Side-chain chemistry of a minibinder against UPF0311 protein JO391_00350

A surface that mixes arginines with hydrophobic side chains poses a chemical problem, because covering its nonpolar parts also takes water away from its charges. The site considered here, on the alphaproteobacterial UPF0311 protein JO391_00350, is such a surface, built mostly from strands. The binder is a helical protein of 79 residues. All structures and effects on binding described below come from computational prediction, not laboratory measurement.

Target sequence: MTHFAEFRVQVGSPVILGNDGFGEARIVPILGGTVSGPGLVGTILPGGADEQRIRADGLTRIHARYVIRAEDGALIRVDSQGLRHAAPEVMAALMRGERVDPALVYFRTVIRFETAAAAHEALNRSLFLSEGQREPEAVVLRLTRF

Starting binder sequence: SAENERYSFELVEGFLEFSQELADNVKAMEPFDFDEFMEIVRGVLVEFYEVVNGRPATPAFLAHLDENLDRVTELHNAN

Co-folded model of the target and the binder:
């Protein structure tokens, strides 16, 4: 498996929708970002979002959708689905502002692309796995093409 | 096309193994729900098949997918 690109996804404050019996629902707005790597270079457009469901034990289902503008101007839709989780004491430490080893936070998504741009049409037929890391104002995703 | 169909079948084996290996790397986390992650991966593979082939997933594809999912789950449980 080959390193494809790193996404730095800028995120805003969550919109809390509340617990509807299937966990706490929230929407995290995507404000922009960058894409760099051997497979794709570009920017992330504002206006996307990550729709999350958080179980009482902290397990977070992620469904993020947004658009990348590639360096050549092509527009590429991203659909990212996966899980983020850490043990309760790790989550509590983060809430107290303590430093936490990123290896204690599980964060994996499966990524599909959709694009009408001929130069990037191969992306429509490719699958990716991402390893994510949450930073104060961004999510960093390292994508591997399968 | 027949090429896309073949690709979809071949992708299942490799992508599930790839996904399982990455899931196993987070040994320090509790609770981790391997089954929940694999359910997400399964859904993405079904959607991929349907987009690439322009039709609903066939019983043959679903059987192939579920057989491979069972195999990677067994590998995860053995580790």
């Amino acid at each position: 498996m080959t390193h494809f690109a790193e996404f730095r996804v800028q995120v805003g404050s969550p919109v809390i929708l509340g617990n509807d019996g299937f966990g706490e629902a929230r929407i995290v707005p995507i404000l922009g970002g960058t894409v760099s790597g051997p497979g794709l270079v570009g920017t992330i457009l504002p206006g996307g979002a990550d729709e999350q469901r958080i179980r009482a034990d902290g397990l977070t289902r992620i469904h993020a959708r947004y658009v990348i503008r590639a360096e050549d101007g092509a527009l590429i839709r991203v659909d990212s689905q996966g899980l983020r989780h850490a043990a309760p004491e790790v989550m509590a430490a983060l809430m107290r502002g303590e430093r936490v080893d990123p290896a204690l936070v599980y964060f994996r998504t499966v990524i599909r692309f959709e694009t009408a741009a001929a130069a990037h049409e191969a992306l429509n037929r490719s699958l990716f796995l991402s390893e994510g890391q949450r930073e104060p104002e961004a999510v960093v995703l390292r994508l591997t093409r399968f | 096309s027949a090429e896309n169909e073949r690709y979809s079948f071949e992708l299942v084996e490799g992508f599930l193994e790839f996904s399982q290996e990455l899931a196993d790397n987070v040994k320090a986390m509790e609770p981790f729900d391997f089954d929940e992650f694999m359910e997400i991966v399964r859904g993405v593979l079904v959607e991929f098949y349907e987009v690439v082939n322009g039709r609903p997933a066939t019983p043959a594809f679903l059987a192939h997918l579920d057989e491979n999912l069972d195999r990677v789950t067994e590998l995860h449980n053995a580790n």

Each trial edits the best binder so far, the incumbent, and is compared with it.

The first trial makes N25E in helix 1, where the asparagine only grazes target R108. Predicted affinity improves over the starting design, and the edit is kept. The glutamate forms a salt bridge with R108, probably helped by its longer reach as well as its charge.

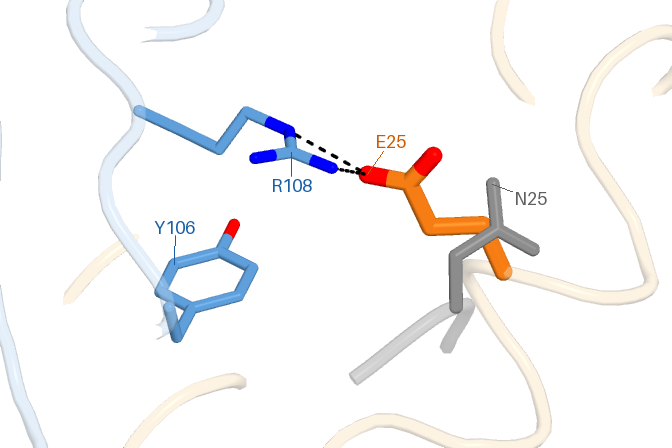
N25E with target Y106 and R108, showing the old side chain in gray, the new one in orange and target residues in blue. Dashes in these pictures mark polar contacts in a single prediction; only those that persist from model to model count as bonds in the text.

V51D replaces a helix 2 valine in marginal contact with target R112 and E114. With this edit, predicted binding improves greatly, and the variant becomes the incumbent. The aspartate lies against R112 and forms a salt bridge with it, which apparently outweighs repulsion from nearby E114.

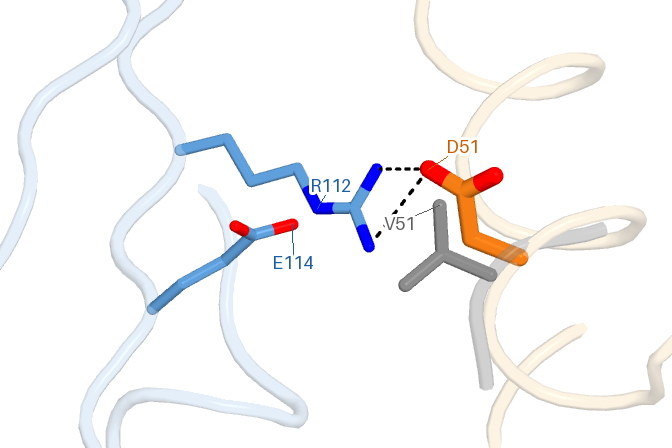
V51D with target R112 and E114.

V41Y and V52T come together in helix 2, where V41 brushes target V110 and V52 brushes target R112 and N124. Introduce both and the result is a steep decline in predicted binding, so neither is kept. No reliable bound arrangement emerges. The bulky tyrosine may crowd the target's strands, but the effects of the two edits cannot be separated.

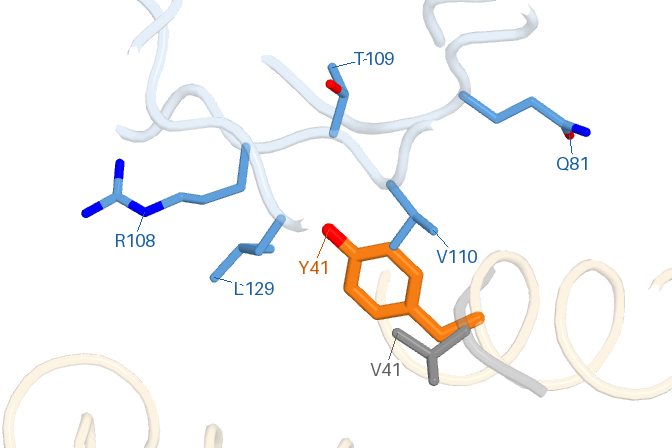
V41Y with target Q81, R108, T109, V110 and L129.

E36D shortens a helix 2 glutamate that forms a salt bridge with target R55 and rests on target L59. The predicted effect on binding is negative, and the glutamate stays. Aspartate keeps both contacts and adds target L83, but binder F37 leaves target T109 and binder E47 loses its hydrogen bond to target Q81. Holding the bridge with a shorter side chain may shift the helix.

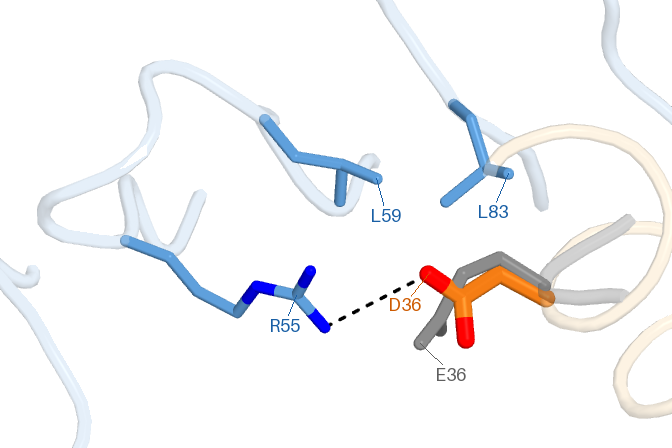
E36D with target R55, L59 and L83.

I40E changes a helix 2 isoleucine seated against target R61, Q81, G82 and L83. Predicted affinity falls far below that of the incumbent, which stands. The variant cannot be placed with confidence. Despite the neighboring arginine, burying a carboxylate here probably costs too much.

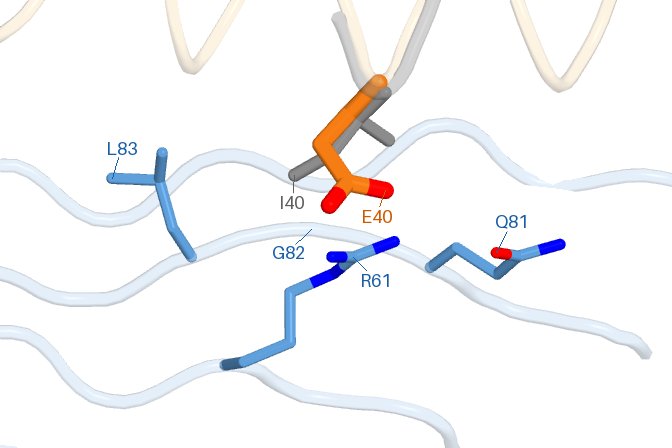
I40E laid onto the earlier design's pose, with target R61, Q81, G82 and L83.

L11Q alters a helix 1 leucine that lies against target L127. Modelled binding suffers badly, and the edit is dropped. Glutamine touches target S126 and L127 and hydrogen-bonds to the L127 backbone, but this seems poor compensation for replacing a hydrophobic contact with a partly dehydrated amide.

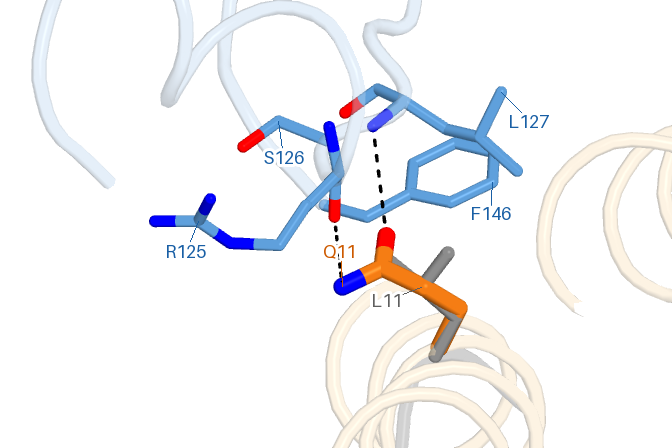
L11Q with target R125, S126, L127 and F146.

F48W enlarges a helix 2 ring that rests on target R112 and R125. The substitution brings a large decline in predicted binding and is discarded. Tryptophan keeps these partners and reaches target L127, while binder F32, D33 and F37 each lose some packing. The larger ring may lever the far end of the helix out of position.

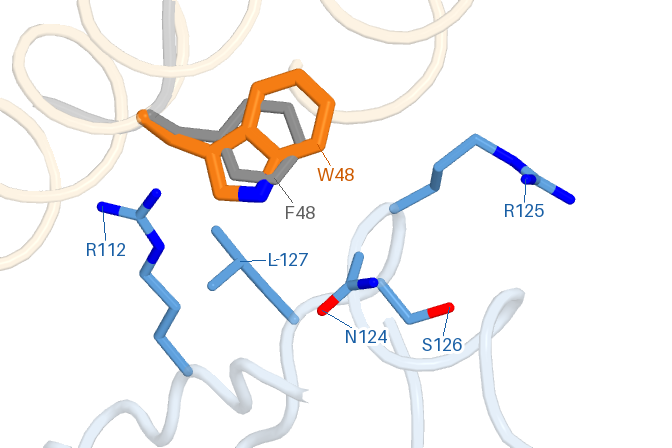
F48W with target R112, N124, R125, S126 and L127.

I40A trims the isoleucine that covers target R61, Q81, G82 and L83. The computed effect on binding is strongly negative, so isoleucine remains. There is no dependable pose to inspect. Since alanine adds no charge, the likely cause is the loss of nonpolar bulk.

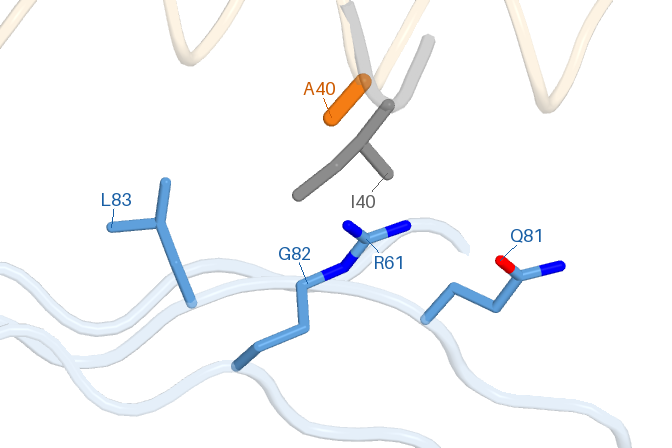
I40A laid onto the earlier design's pose, with target R61, Q81, G82 and L83.

F32H exchanges a ring near the start of helix 2 that contacts target L59 and H85. Predicted affinity stays about level with the incumbent's, and the edit is not adopted. Histidine gives up that packing for a hydrogen bond to target R55, seemingly an even trade.

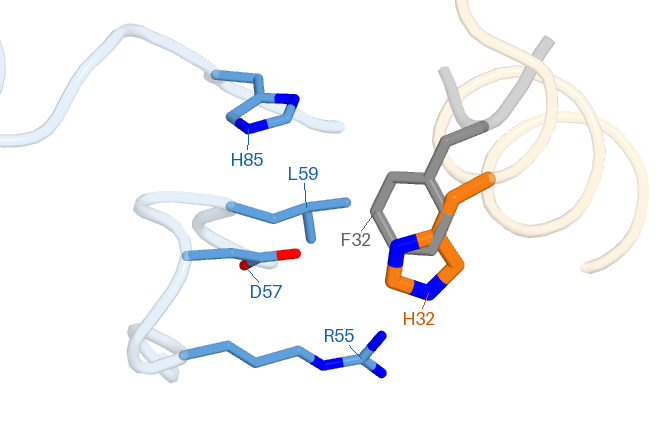
F32H with target R55, D57, L59 and H85.

F37Y adds a hydroxyl to a helix 2 phenylalanine lodged among target R108, T109, V110 and L129. Here predicted binding suffers severely, and the incumbent is unchanged. The variant has no trustworthy placement. The pocket may offer the hydroxyl neither room nor a suitable hydrogen-bond partner.

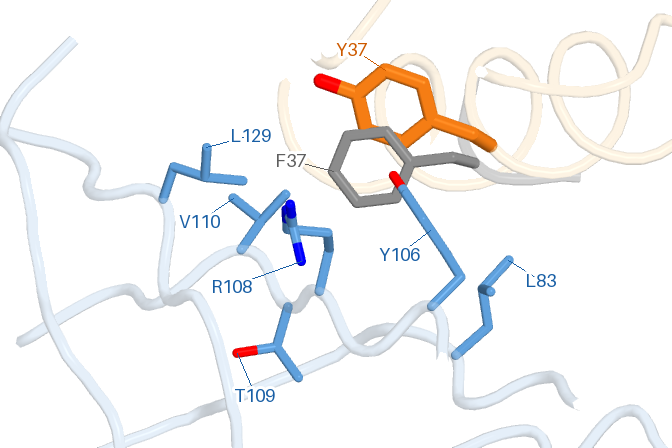
F37Y laid onto the earlier design's pose, with target L83, Y106, R108, T109, V110 and L129.

H64F lies in helix 3, where the histidine makes no lasting contact with the target. Making this edit yields essentially no shift in predicted binding, and it is set aside. Phenylalanine finds no steady partner either, presumably because the position is outside the interface.

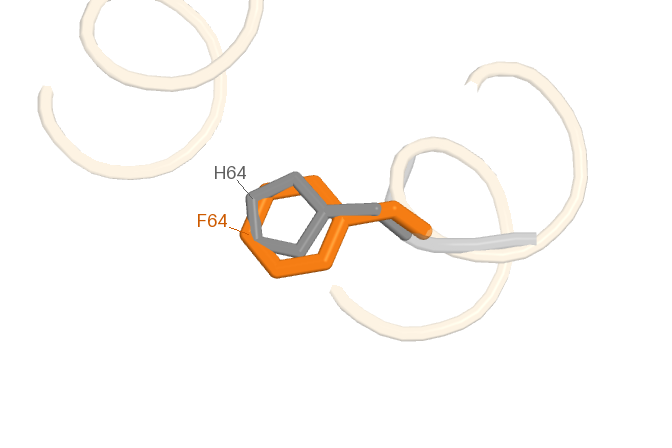
H64F, with no target residue close enough to be drawn.

E21V and D51H are tried together. E21, in helix 1, skims target M1, while D51 holds its salt bridge to target R112. Their joint effect on predicted binding is sharply negative, and both are dropped. V21 settles against M1, and H51 rests on target E114 with no bridge to R112. Given the V51D result, the lost bridge is a plausible cause, though neither edit is isolated.

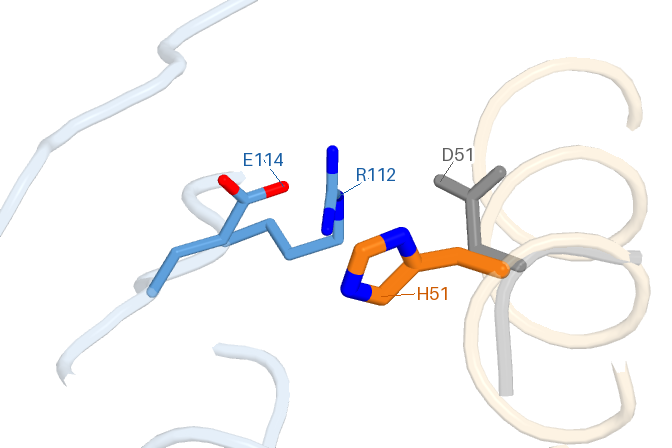
D51H with target R112 and E114.

Y7W replaces a helix 1 tyrosine that leans on target R125. Computed affinity improves over the incumbent, and the edit is carried forward. Tryptophan has the same partner, so the contacts alone do not explain the gain, although its broader ring may cover the arginine better.

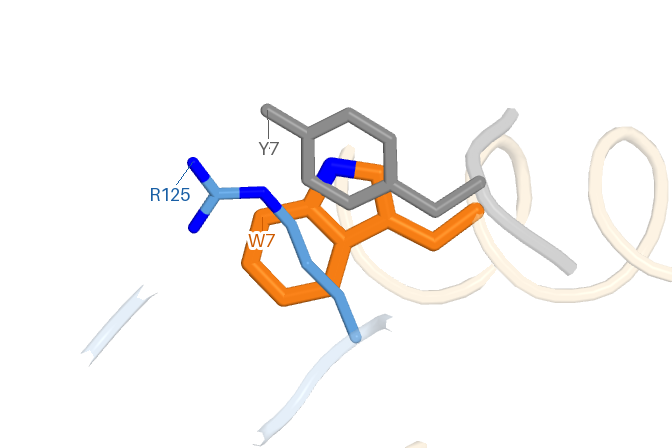
Y7W with target R125.

F48H puts a smaller, polar ring in place of the phenylalanine on target R112 and R125. Predicted binding suffers, and the incumbent stands. Histidine keeps these contacts, adds target L127 and hydrogen-bonds to the backbone of target N124, while packing shifts around binder D33, E36 and F37. The new bond may not repay the cost of burying a polar ring.

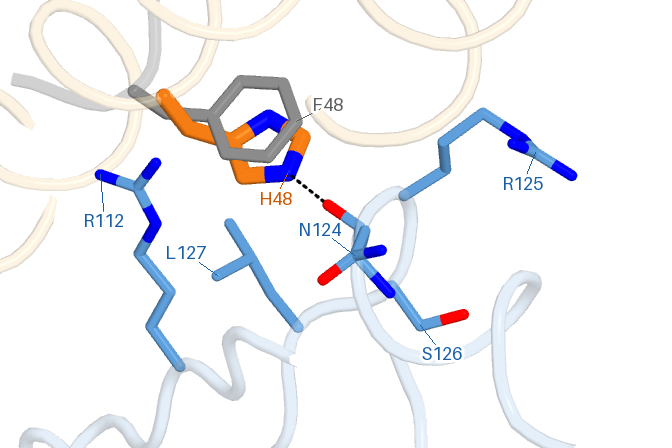
F48H with target R112, N124, R125, S126 and L127.

I40V removes a single carbon from the isoleucine on target R61, Q81, G82 and L83. Modelled affinity is roughly retained, and the edit is not taken up. Valine still covers Q81 and G82, though no longer R61 or L83. Read beside the alanine and glutamate variants, this suggests that branched, nonpolar bulk over the glycine is what matters.

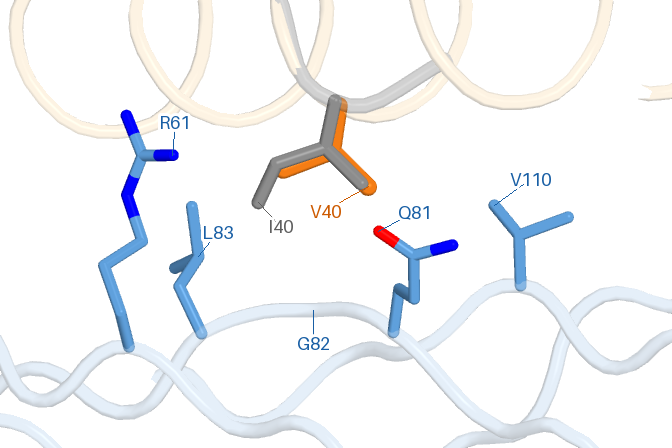
I40V with target R61, Q81, G82, L83 and V110.

D33V is paired with F48H. D33, early in helix 2, hydrogen-bonds to target H85 and lies against both it and target Y106, while F48 rests on target R112 and R125. Introduce the pair and predicted binding improves, so both are kept. V33 contacts H85 and Y106 without the hydrogen bond, and H48 repeats its earlier contacts. Because F48H alone does worse against the same incumbent, the gain points to D33V, perhaps because valine suits aromatic neighbors better than a carboxylate does. Whether it would help without H48 is untested.

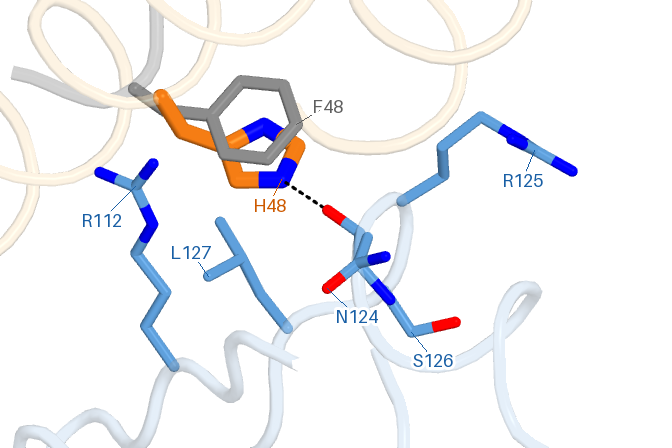
F48H in the paired variant, with target R112, N124, R125, S126 and L127.

This variant is the best overall. It carries Y7W, N25E, D33V, F48H and V51D, has a confidently modelled interface, and is predicted to bind far better than the starting design.

Final binder sequence: SAENERWSFELVEGFLEFSQELADEVKAMEPFVFDEFMEIVRGVLVEHYEDVNGRPATPAFLAHLDENLDRVTELHNAN

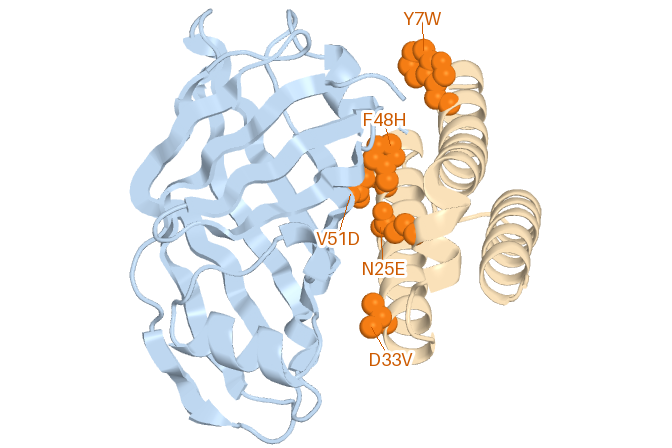
The whole final complex, with the target in pale blue, the binder in pale orange and side chains that differ from the start as orange spheres.

The predictions favor a close-fitting nonpolar center on binder helices 1 and 2. They call for phenylalanine at 37 against target V110 and L129, isoleucine or valine at 40 over target Q81 and G82, and leucine at 11 against target L127. Binder F15, F18 and V44 extend this surface but are not varied. Around it, acids pair with the target's arginines: binder E25 with R108, binder E36 with R55 and R61, and especially binder D51 with R112. Tryptophan at 7 is favored against target R125, as is valine at 33 against target H85 and Y106, at least alongside binder H48. Position 32 accepts phenylalanine or histidine.

The same predictions argue against an acid or a very small residue at 40, a hydroxyl on the ring at 37, glutamine at 11 and a shortened acid at 36. At 48, phenylalanine does better than tryptophan or histidine when nothing else changes. An added contact or hydrogen bond is not enough to improve predicted binding at this site, where the size and polarity of the side chain appear to count for more.